Reshaping a nanobody for a mixed greasy and charged site on the phosphocarrier protein HPr

A binder for this site has to satisfy two kinds of surface at once. The target offers a helical face where small greasy patches sit among long, positively charged side chains, and beside it a loop tail that carries acidic residues and a proline. Greasy binder side chains can cover the patches, but each charged or polar neighbor needs a suitable partner or room to stay in water.

The target is HPr from Arthrobacter, a small protein that relays phosphate in bacterial sugar uptake. The binder is a nanobody, a single antibody domain that makes contact mostly through three loops, called CDR1, CDR2 and CDR3. Nothing here was measured in a laboratory: the structures were predicted, and each effect was called from how a model judged the computed interface. Residues are numbered sequentially along each chain as shown.

Target sequence: MYTRKATIAASVGLHARPAAVFVRAVNKTGLPITLAKAGLAPVDGRSLLEVMSADFACGCEVEIAVAAGSHDDSHVRRAIDQLAQLLLTDLTDPA
Starting nanobody sequence: QVQLVESGGGLVQPGRSLRLSCAASGYTVDKYIRAWYRQAPGKQRELVASIFVDGTADYADSVKGRFTISRDNGKNTVYLQMNSLKPEDTAVYYCNVLFMDYWGQGTQVTVSS

Structure prediction before any mutation:
């Protein structure tokens, strides 16, 4: 199972517009992406409500994965790497 | 509003090189993931290369080893160095901010003997 960790750079964390930007990117991948804090159950990265309710703060380390079991192909790995890199941005829409 | 302008396309023989540029204006994009896509006639647009905020790059398998994405944040510009060009590289090349819906007009690259 391929997973990747990233530290959230957005100053407000995954709340409000940064959360919407990230969740939109997750949904564009078409994959059942999950987000987890260390030691806590994963939340559905496709759900804005779950992402905001998990309270991923600025500086929080998040583990990005695809839900259970089957996704070790290069497409999945590329999508996870791209989402991890997106968390390192300030998650603003340029326009 | 971000405006993205691609340039550097042209007609070249197989085996030659071209360097594409994508200048951004209206907003600084150095904190965003920049990408090149291409679309050949009758085909869907495909991701060719990305450059991440930390400067690492990712490539489609069809161009690995031949294409290099780079950036100059001082000029708000990304580049695509295309070496060892093949006829199958013929397409309109677009730059984009990854996961965003900001597209330029594209620049035509034609590789023909």
């Amino acid at each position: 199972m391929y997973t990747r960790k990233a530290t959230i750079a957005a100053s407000v964390g995954l709340h409000a517009r940064p959360a919407a930007v990230f969740v939109r990117a997750v949904n564009k991948t078409g994959l059942p992406i999950t987000l987890a804090k260390a030691g806590l159950a994963p939340v559905d990265g496709r759900s804005l409500l779950e992402v905001m309710s998990a309270d991923f703060a600025c500086g929080c380390e998040v583990e990005i994965a695809v839900a259970a079991g089957s996704h070790d192909d290069s497409h999945v790995r590329r999508a996870i790497d791209q989402l991890a890199q997106l968390l390192l941005t300030d998650l603003t829409d340029p326009a | 509003q971000v405006q993205l302008v691609e340039s550097g396309g042209g007609l070249v023989q197989p085996g030659r090189s071209l360097r594409l540029s994508c200048a951004a204006s209206g907003y600084t994009v150095d904190k965003y993931i920049r990408a090149w896509y291409r679309q050949a006639p009758g085909k869907q647009r495909e991701l060719v290369a990305s450059i991440f905020v930390d400067g690492t790059a990712d490539y489609a398998d069809s161009v690995k080893g031949r294409f290099t994405i780079s950036r100059d944040n001082g000029k708000n510009t990304v580049y695509l160095q295309m070496n060892s060009l093949k006829p199958e590289d013929t397409a309109v090349y677009y730059c984009n901010v990854l996961f965003m819906d900001y597209w330029g007009q594209g620049t035509q690259v034609t590789v023909s003997s």

On the target, the helical face includes Ala25, Lys28, Arg78, Gln82, Leu83, Gln85 and Leu86, and the tail runs from Thr89 to Ala95. In the starting model, binder Phe99 in CDR3 covered Ala25, Leu83 and Leu86, CDR2 lay along Gln82 and Gln85, and binder Tyr32 and Tyr102 met the tail around Pro94. Each candidate below carried one or more substitutions and was compared with the parent sequence, meaning the best design up to that point.

The first candidate placed tyrosine in place of Met100, in CDR3. The methionine had packed on target Pro94 and done little else. The substitution was strongly favored by the calculation, so Tyr100 entered the parent sequence. Its side chain packed on Val21, Thr92 and Pro94 and hydrogen-bonded to the backbone of Thr92. Nearby, binder Tyr32 gained contacts with Asp93, while Tyr102 gave up its contacts with Asp93 and Ala95. A likely reason for the gain is that tyrosine pairs a broad aromatic ring with a polar hydroxyl, which suits a tail that is part greasy and part polar.

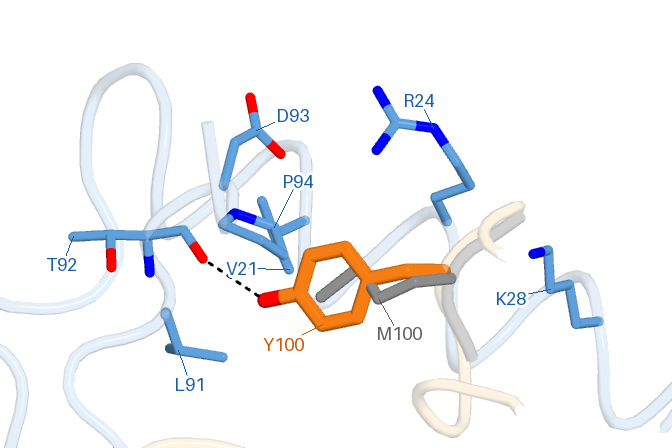
Tyrosine (orange) in place of binder Met100 (gray), with target residues Val21, Arg24, Lys28, Leu91, Thr92, Asp93 and Pro94 in blue. Dashes in these pictures mark polar contacts in a single prediction; some don't hold up in repeat predictions, and the text doesn't count them.

The next candidate put tyrosine in place of Phe99, also in CDR3. The phenylalanine ring was packed on Ala25, Gln82, Leu83 and Leu86, and the residue's backbone hydrogen-bonded to Lys28. The predicted effect was strongly negative, and the parent sequence stayed as it was. The model could no longer place the binder with confidence, so there were no new contacts to read. The added hydroxyl probably fits poorly among such greasy neighbors.

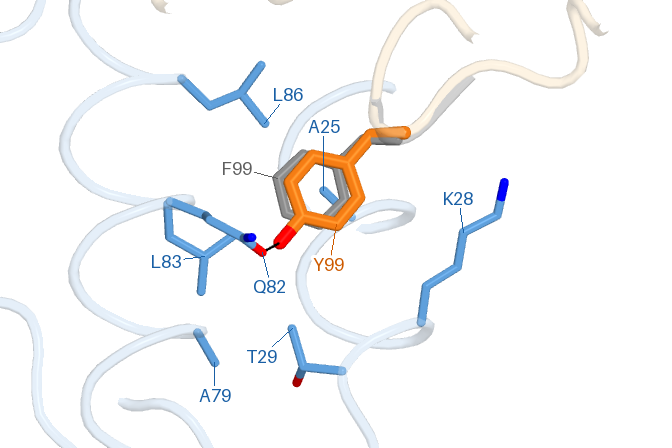
Tyrosine in place of binder Phe99, with target residues Ala25, Lys28, Thr29, Ala79, Gln82, Leu83 and Leu86.

Asparagine in place of Tyr102 came next, near the end of CDR3. In the parent sequence this tyrosine packed on Pro94. The calculation saw almost no difference, and the substitution was not kept. Asn102 made no lasting contact with the target. Elsewhere, binder Asp58 exchanged its salt bridge with Arg78 for packing on that residue and a hydrogen bond to Gln82, and the Phe99 backbone lost its bond to Lys28. Gains and losses were mixed, which may be why the total hardly moved.

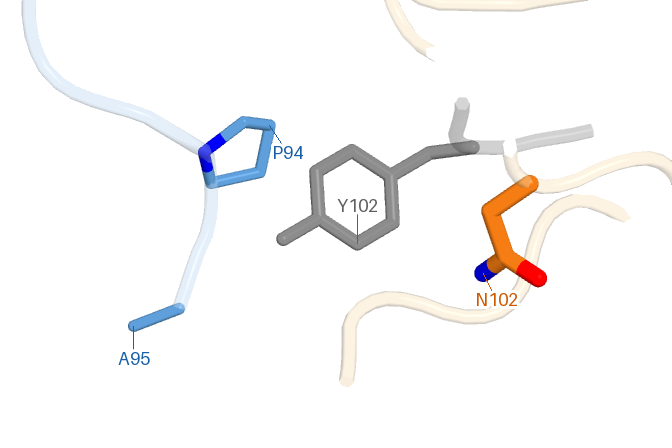
Asparagine in place of binder Tyr102, with target residues Pro94 and Ala95.

Another candidate carried valine in place of Ile33, at the end of CDR1. The isoleucine packed on Gln85 and Leu86. This substitution was predicted to impair binding severely, and Ile33 was retained. No trustworthy placement of the binder emerged. Valine is also greasy but slightly smaller, so a plausible reading is that it fills the space beside Leu86 less well.

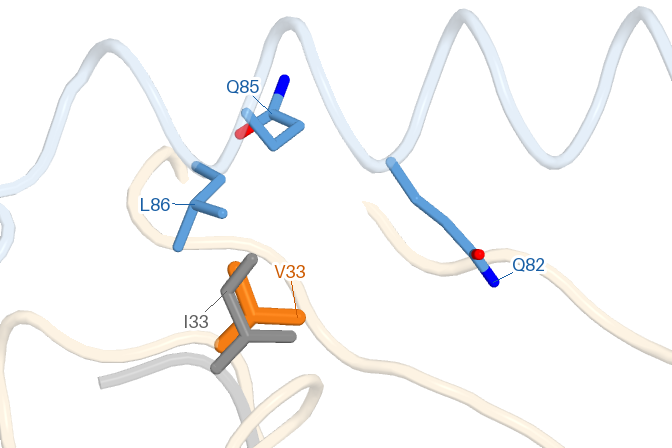
Valine in place of binder Ile33, with target residues Gln82, Gln85 and Leu86.

Three substitutions were then combined: serine in place of Thr28 in CDR1, and tyrosine in place of Phe52 and lysine in place of Thr56 in CDR2. Phe52 packed on Gln82 and Gln85, Thr56 only grazed Gln85, and Thr28 had no stable contact. The predicted effect was close to neutral, and none of the three was carried forward. Tyr52 packed on the same two glutamines, while Ser28 and Lys56 found no steady partner. With the contacts so little altered, a near-neutral result is unsurprising.

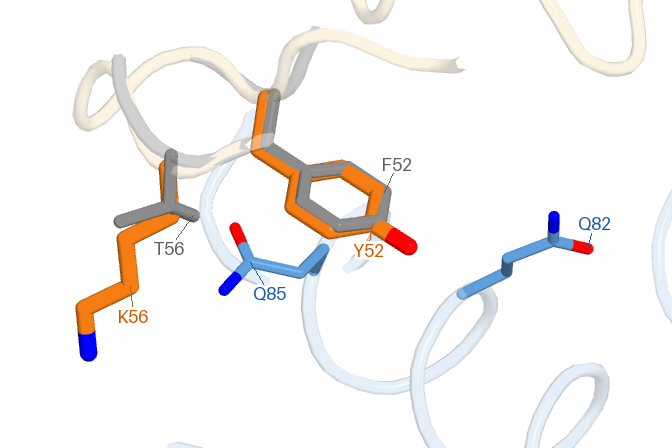
Tyrosine in place of binder Phe52 and lysine in place of Thr56, with target residues Gln82 and Gln85.

Position 99 was revisited with isoleucine in place of Phe99, whose ring covered Ala25, Gln82, Leu83 and Leu86. The calculation strongly disfavored the change, and Phe99 remained. Once more the binder had no reliable predicted position. Isoleucine is greasy but has no aromatic ring, so greasiness alone appears not to be enough here.

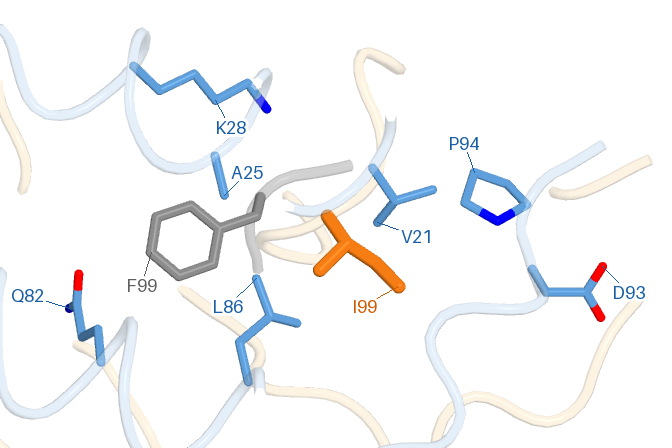
Isoleucine in place of binder Phe99, with target residues Val21, Ala25, Lys28, Gln82, Leu86, Asp93 and Pro94.

In CDR1, a candidate placed arginine in place of Tyr32. The tyrosine hydrogen-bonded to Thr92 and to the backbone of Asp93, and packed on Asp93 and Pro94. The predicted effect was strongly negative, so Tyr32 stayed. Arg32 did form a salt bridge with Asp90 and a hydrogen bond to Thr92, but the packing on Asp93 and Pro94 was gone, and binder Tyr102 also lost Pro94. The new charge pairing probably did not repay the lost aromatic contact.

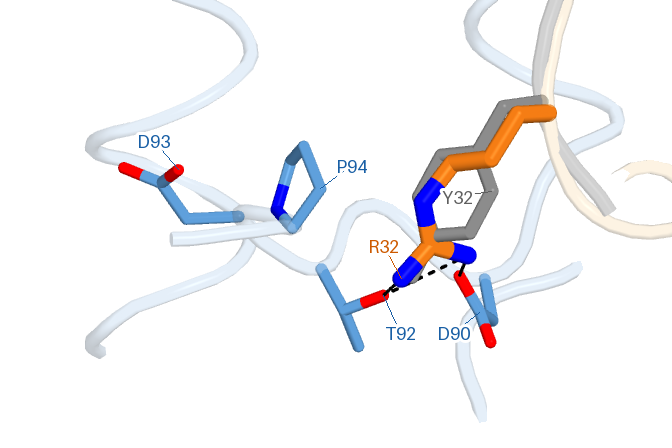
Arginine in place of binder Tyr32, with target residues Asp90, Thr92, Asp93 and Pro94.

Serine in place of Tyr32, leucine in place of Phe52 and asparagine in place of Asp54 were tried together. Tyr32 held the tail as just described, Phe52 packed on Gln82 and Gln85, and Asp54 hydrogen-bonded to Gln85. The combination was predicted to impair binding severely, and all three were dropped. Ser32 had no steady contact, Leu52 reached only Gln85, and Asn54 hardly met that residue. All three sites lost contacts, so the blame cannot be divided among them.

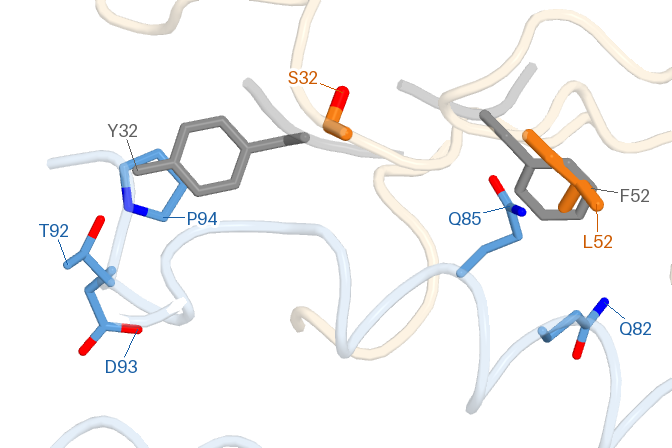
Serine in place of binder Tyr32 and leucine in place of Phe52, with target residues Gln82, Gln85, Thr92, Asp93 and Pro94.

A single substitution at the start of CDR1 put arginine in place of Gly26, which had no more than a light touch on Ala95. The calculation favored it clearly, and Arg26 joined Tyr100 in the parent sequence. Yet Arg26 touched Ala95 just as lightly as the glycine had. The contacts do not explain this improvement.

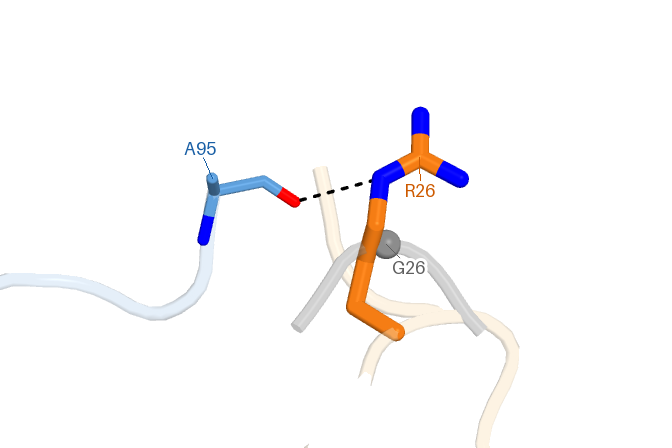
Arginine in place of binder Gly26, with target residue Ala95.

The following candidate combined glutamate in place of Asp54, leucine in place of Phe99 and glutamate in place of Tyr100. Asp54 was now only brushing Gln85. Phe99 was buried against Ala25, Lys28, Gln82, Leu83 and Leu86, and Tyr100 packed on Val21, Thr92, Asp93 and Pro94. The predicted effect was strongly negative, and the parent sequence was unchanged. No confident arrangement remained to inspect. Glutamate at 100 would bring a negative charge toward acidic Asp93, a possible contributor, but the three effects cannot be separated.

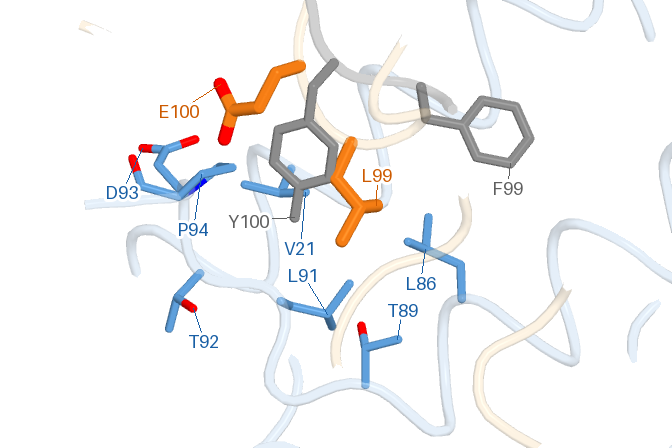
Leucine in place of binder Phe99 and glutamate in place of Tyr100, laid onto the parent's pose, with target residues Val21, Leu86, Thr89, Leu91, Thr92, Asp93 and Pro94.

Arginine in place of Thr56, in CDR2, was tested by itself. The threonine had no steady contact with the target. The result was practically level with the parent sequence, and Thr56 was kept. Arg56 came near target Arg4, which has the same charge, and gained no partner. That offers no evident benefit, though any repulsion was apparently too weak to matter much.

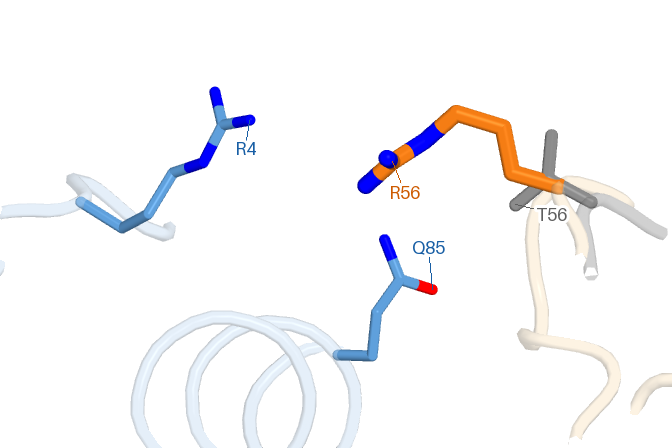
Arginine in place of binder Thr56, with target residues Arg4 and Gln85.

The same arginine returned with two companions, also in CDR2: tyrosine in place of Phe52 and threonine in place of Ala57. Phe52 packed on Gln82 and Gln85, while Thr56 and Ala57 had no lasting contacts. The calculation again found little to choose between candidate and parent, and nothing was carried forward. Tyr52 kept both glutamines, Arg56 sat near Arg4, and Thr57 remained without a partner. The interface was largely preserved, in keeping with the flat result.

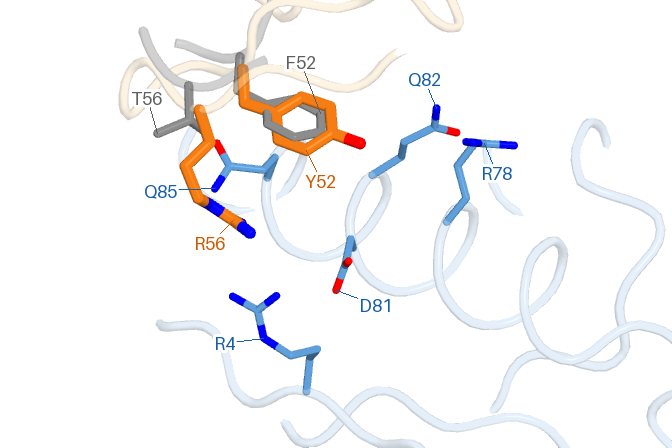
Tyrosine in place of binder Phe52 and arginine in place of Thr56, with target residues Arg4, Arg78, Asp81, Gln82 and Gln85.

Another trio set asparagine in place of Phe52, valine in place of Tyr59 and arginine in place of Leu98. Phe52 packed on Gln82 and Gln85, the backbone of Tyr59 hydrogen-bonded to Arg78, and Leu98 packed on Gln82. The group was predicted to impair binding, and the parent sequence stood. Asn52 gained a hydrogen bond to Gln82 and kept its packing on Gln85, but Val59 and Arg98 were left with only slight contacts, and Phe99 lost Leu83. The weaker packing may have outweighed the new polar contacts, with no single substitution identifiable as the cause.

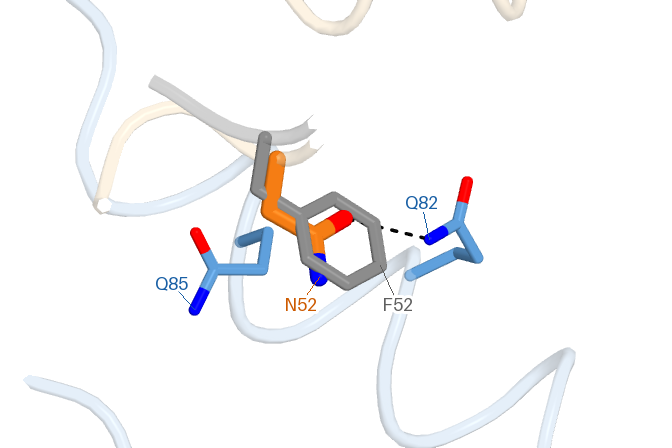
Asparagine in place of binder Phe52, with target residues Gln82 and Gln85.

Lysine in place of Arg26, glutamine in place of Asp58 and glutamate in place of Tyr59 made up the next candidate. Arg26 barely met Ala95, Asp58 held Arg78 through a salt bridge, and the Tyr59 backbone hydrogen-bonded to Arg78. The predicted effect was clearly positive, and all three entered the parent sequence alongside Tyr100. Lys26 packed on Ala95. Gln58 packed on Arg78 and hydrogen-bonded to both its backbone and Gln82, while Glu59 barely reached Arg78. Binder Asp61, just outside CDR2, took up a salt bridge with Arg78. Perhaps this spread of polar contacts served better than the original charge pair, but the three substitutions were never tested apart.

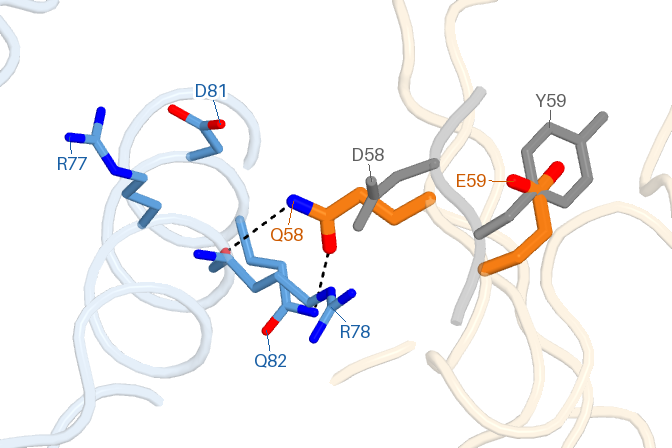
Glutamine in place of binder Asp58 and glutamate in place of Tyr59, with target residues Arg77, Arg78, Asp81 and Gln82.

A further candidate combined valine in place of Lys26, phenylalanine in place of Tyr32 and serine in place of Tyr100. Lys26 packed on Ala95, while both tyrosines packed on Thr92, Asp93 and Pro94 and hydrogen-bonded to the tail. The calculation disfavored the set, and none was retained. Phe32 kept its packing on Asp93 and Pro94 but had no hydrogen bonds. Ser100 lost the tail and only grazed Lys28, and Val26 had just a faint contact with Ala95. The loss of polar and aromatic contacts with the tail probably contributed, in shares that cannot be assigned.

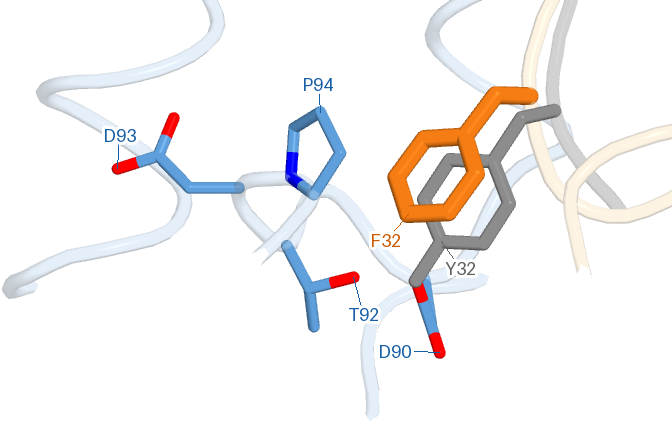
Phenylalanine in place of binder Tyr32, with target residues Asp90, Thr92, Asp93 and Pro94.

Tyrosine in place of Phe52 was then tried alone. In this parent sequence, Phe52 packed on Asp81, Gln82 and Gln85. The substitution was predicted to impair binding, and Phe52 was kept. Tyr52 held the two glutamines but lost Asp81, and neighboring Gln58 lost its hydrogen bonds to Gln82 and the Arg78 backbone. The same exchange had been nearly neutral in two earlier combinations, before Gln58 was present, so its cost may depend on disturbing that residue.

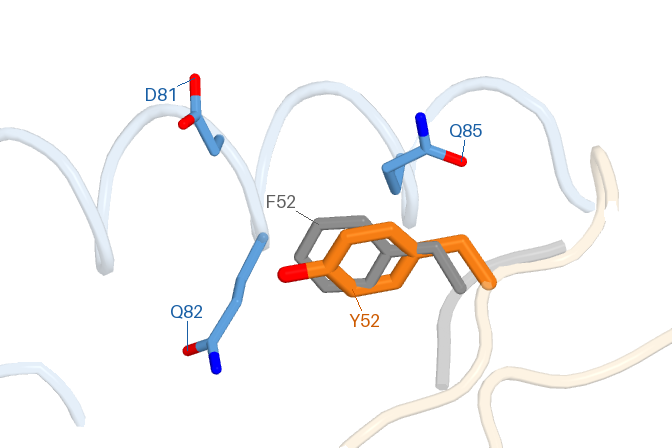
Tyrosine in place of binder Phe52, with target residues Asp81, Gln82 and Gln85.

One more combination joined tyrosine in place of Phe52, histidine in place of Val53 and leucine in place of Phe99. Phe52 and Phe99 were packed on the helical face as before, and Val53 lightly touched Gln85 and Thr89. The predicted effect was strongly negative, and the parent sequence was left alone. The binder again lacked a dependable modelled position. Leucine, like isoleucine, has no aromatic ring to offer at position 99, which may have mattered, although its companions prevent a firm assignment.

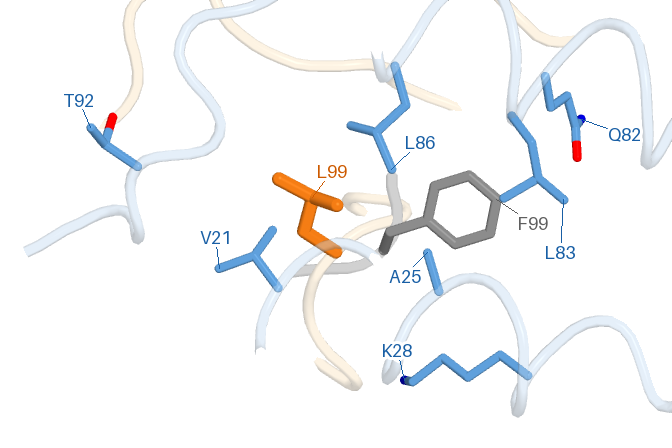
Leucine in place of binder Phe99, with target residues Val21, Ala25, Lys28, Gln82, Leu83, Leu86 and Thr92.

The best design overall was therefore the parent sequence carrying Lys26, Gln58, Glu59 and Tyr100. It was predicted to improve binding strongly over the starting nanobody, with a confident modelled interface.

Final nanobody sequence: QVQLVESGGGLVQPGRSLRLSCAASKYTVDKYIRAWYRQAPGKQRELVASIFVDGTAQEADSVKGRFTISRDNGKNTVYLQMNSLKPEDTAVYYCNVLFYDYWGQGTQVTVSS

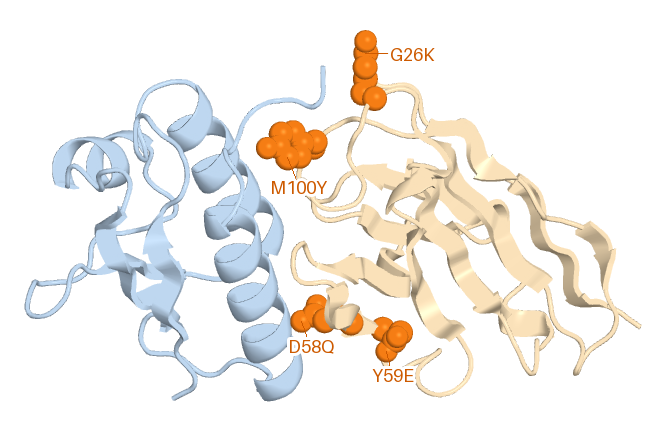
The whole final complex, with the target in pale blue, the binder in pale orange and the side chains that differ from the start as orange spheres.

For this target, the predictions favor a greasy, aromatic anchor on the helical face and tyrosines on the tail. Position 99 is the most demanding: phenylalanine covers Ala25, Leu83 and Leu86, and neither tyrosine nor isoleucine could replace it. Leucine also failed there, though only in company. Position 33 calls for isoleucine, since even valine was strongly disfavored.

Against the tail, Tyr100 offers both ring and hydroxyl to the stretch from Thr92 to Pro94, and methionine did much less. Tyr32 plays a similar part, and arginine was a poor substitute despite its salt bridge with Asp90. Serine and phenylalanine at 32, and serine and glutamate at 100, appeared only in unfavorable combinations, so they are doubtful choices rather than proven faults. Tyr102 seems less critical, since asparagine changed little.

Along CDR2, phenylalanine at 52 is the safer choice beside Gln58, although tyrosine did no clear harm in earlier settings. Glutamine at 58 and glutamate at 59 were favored together with lysine at 26, so their separate worth is unknown. A positive charge at 26 has better support, because arginine helped there on its own, for reasons the contacts do not show. At position 56, extra positive charge bought nothing near Arg4. The broad advice is to protect the aromatic contacts first, add polar ones around Arg78 and Gln82 second, and avoid trading a well-packed ring for a lone charge.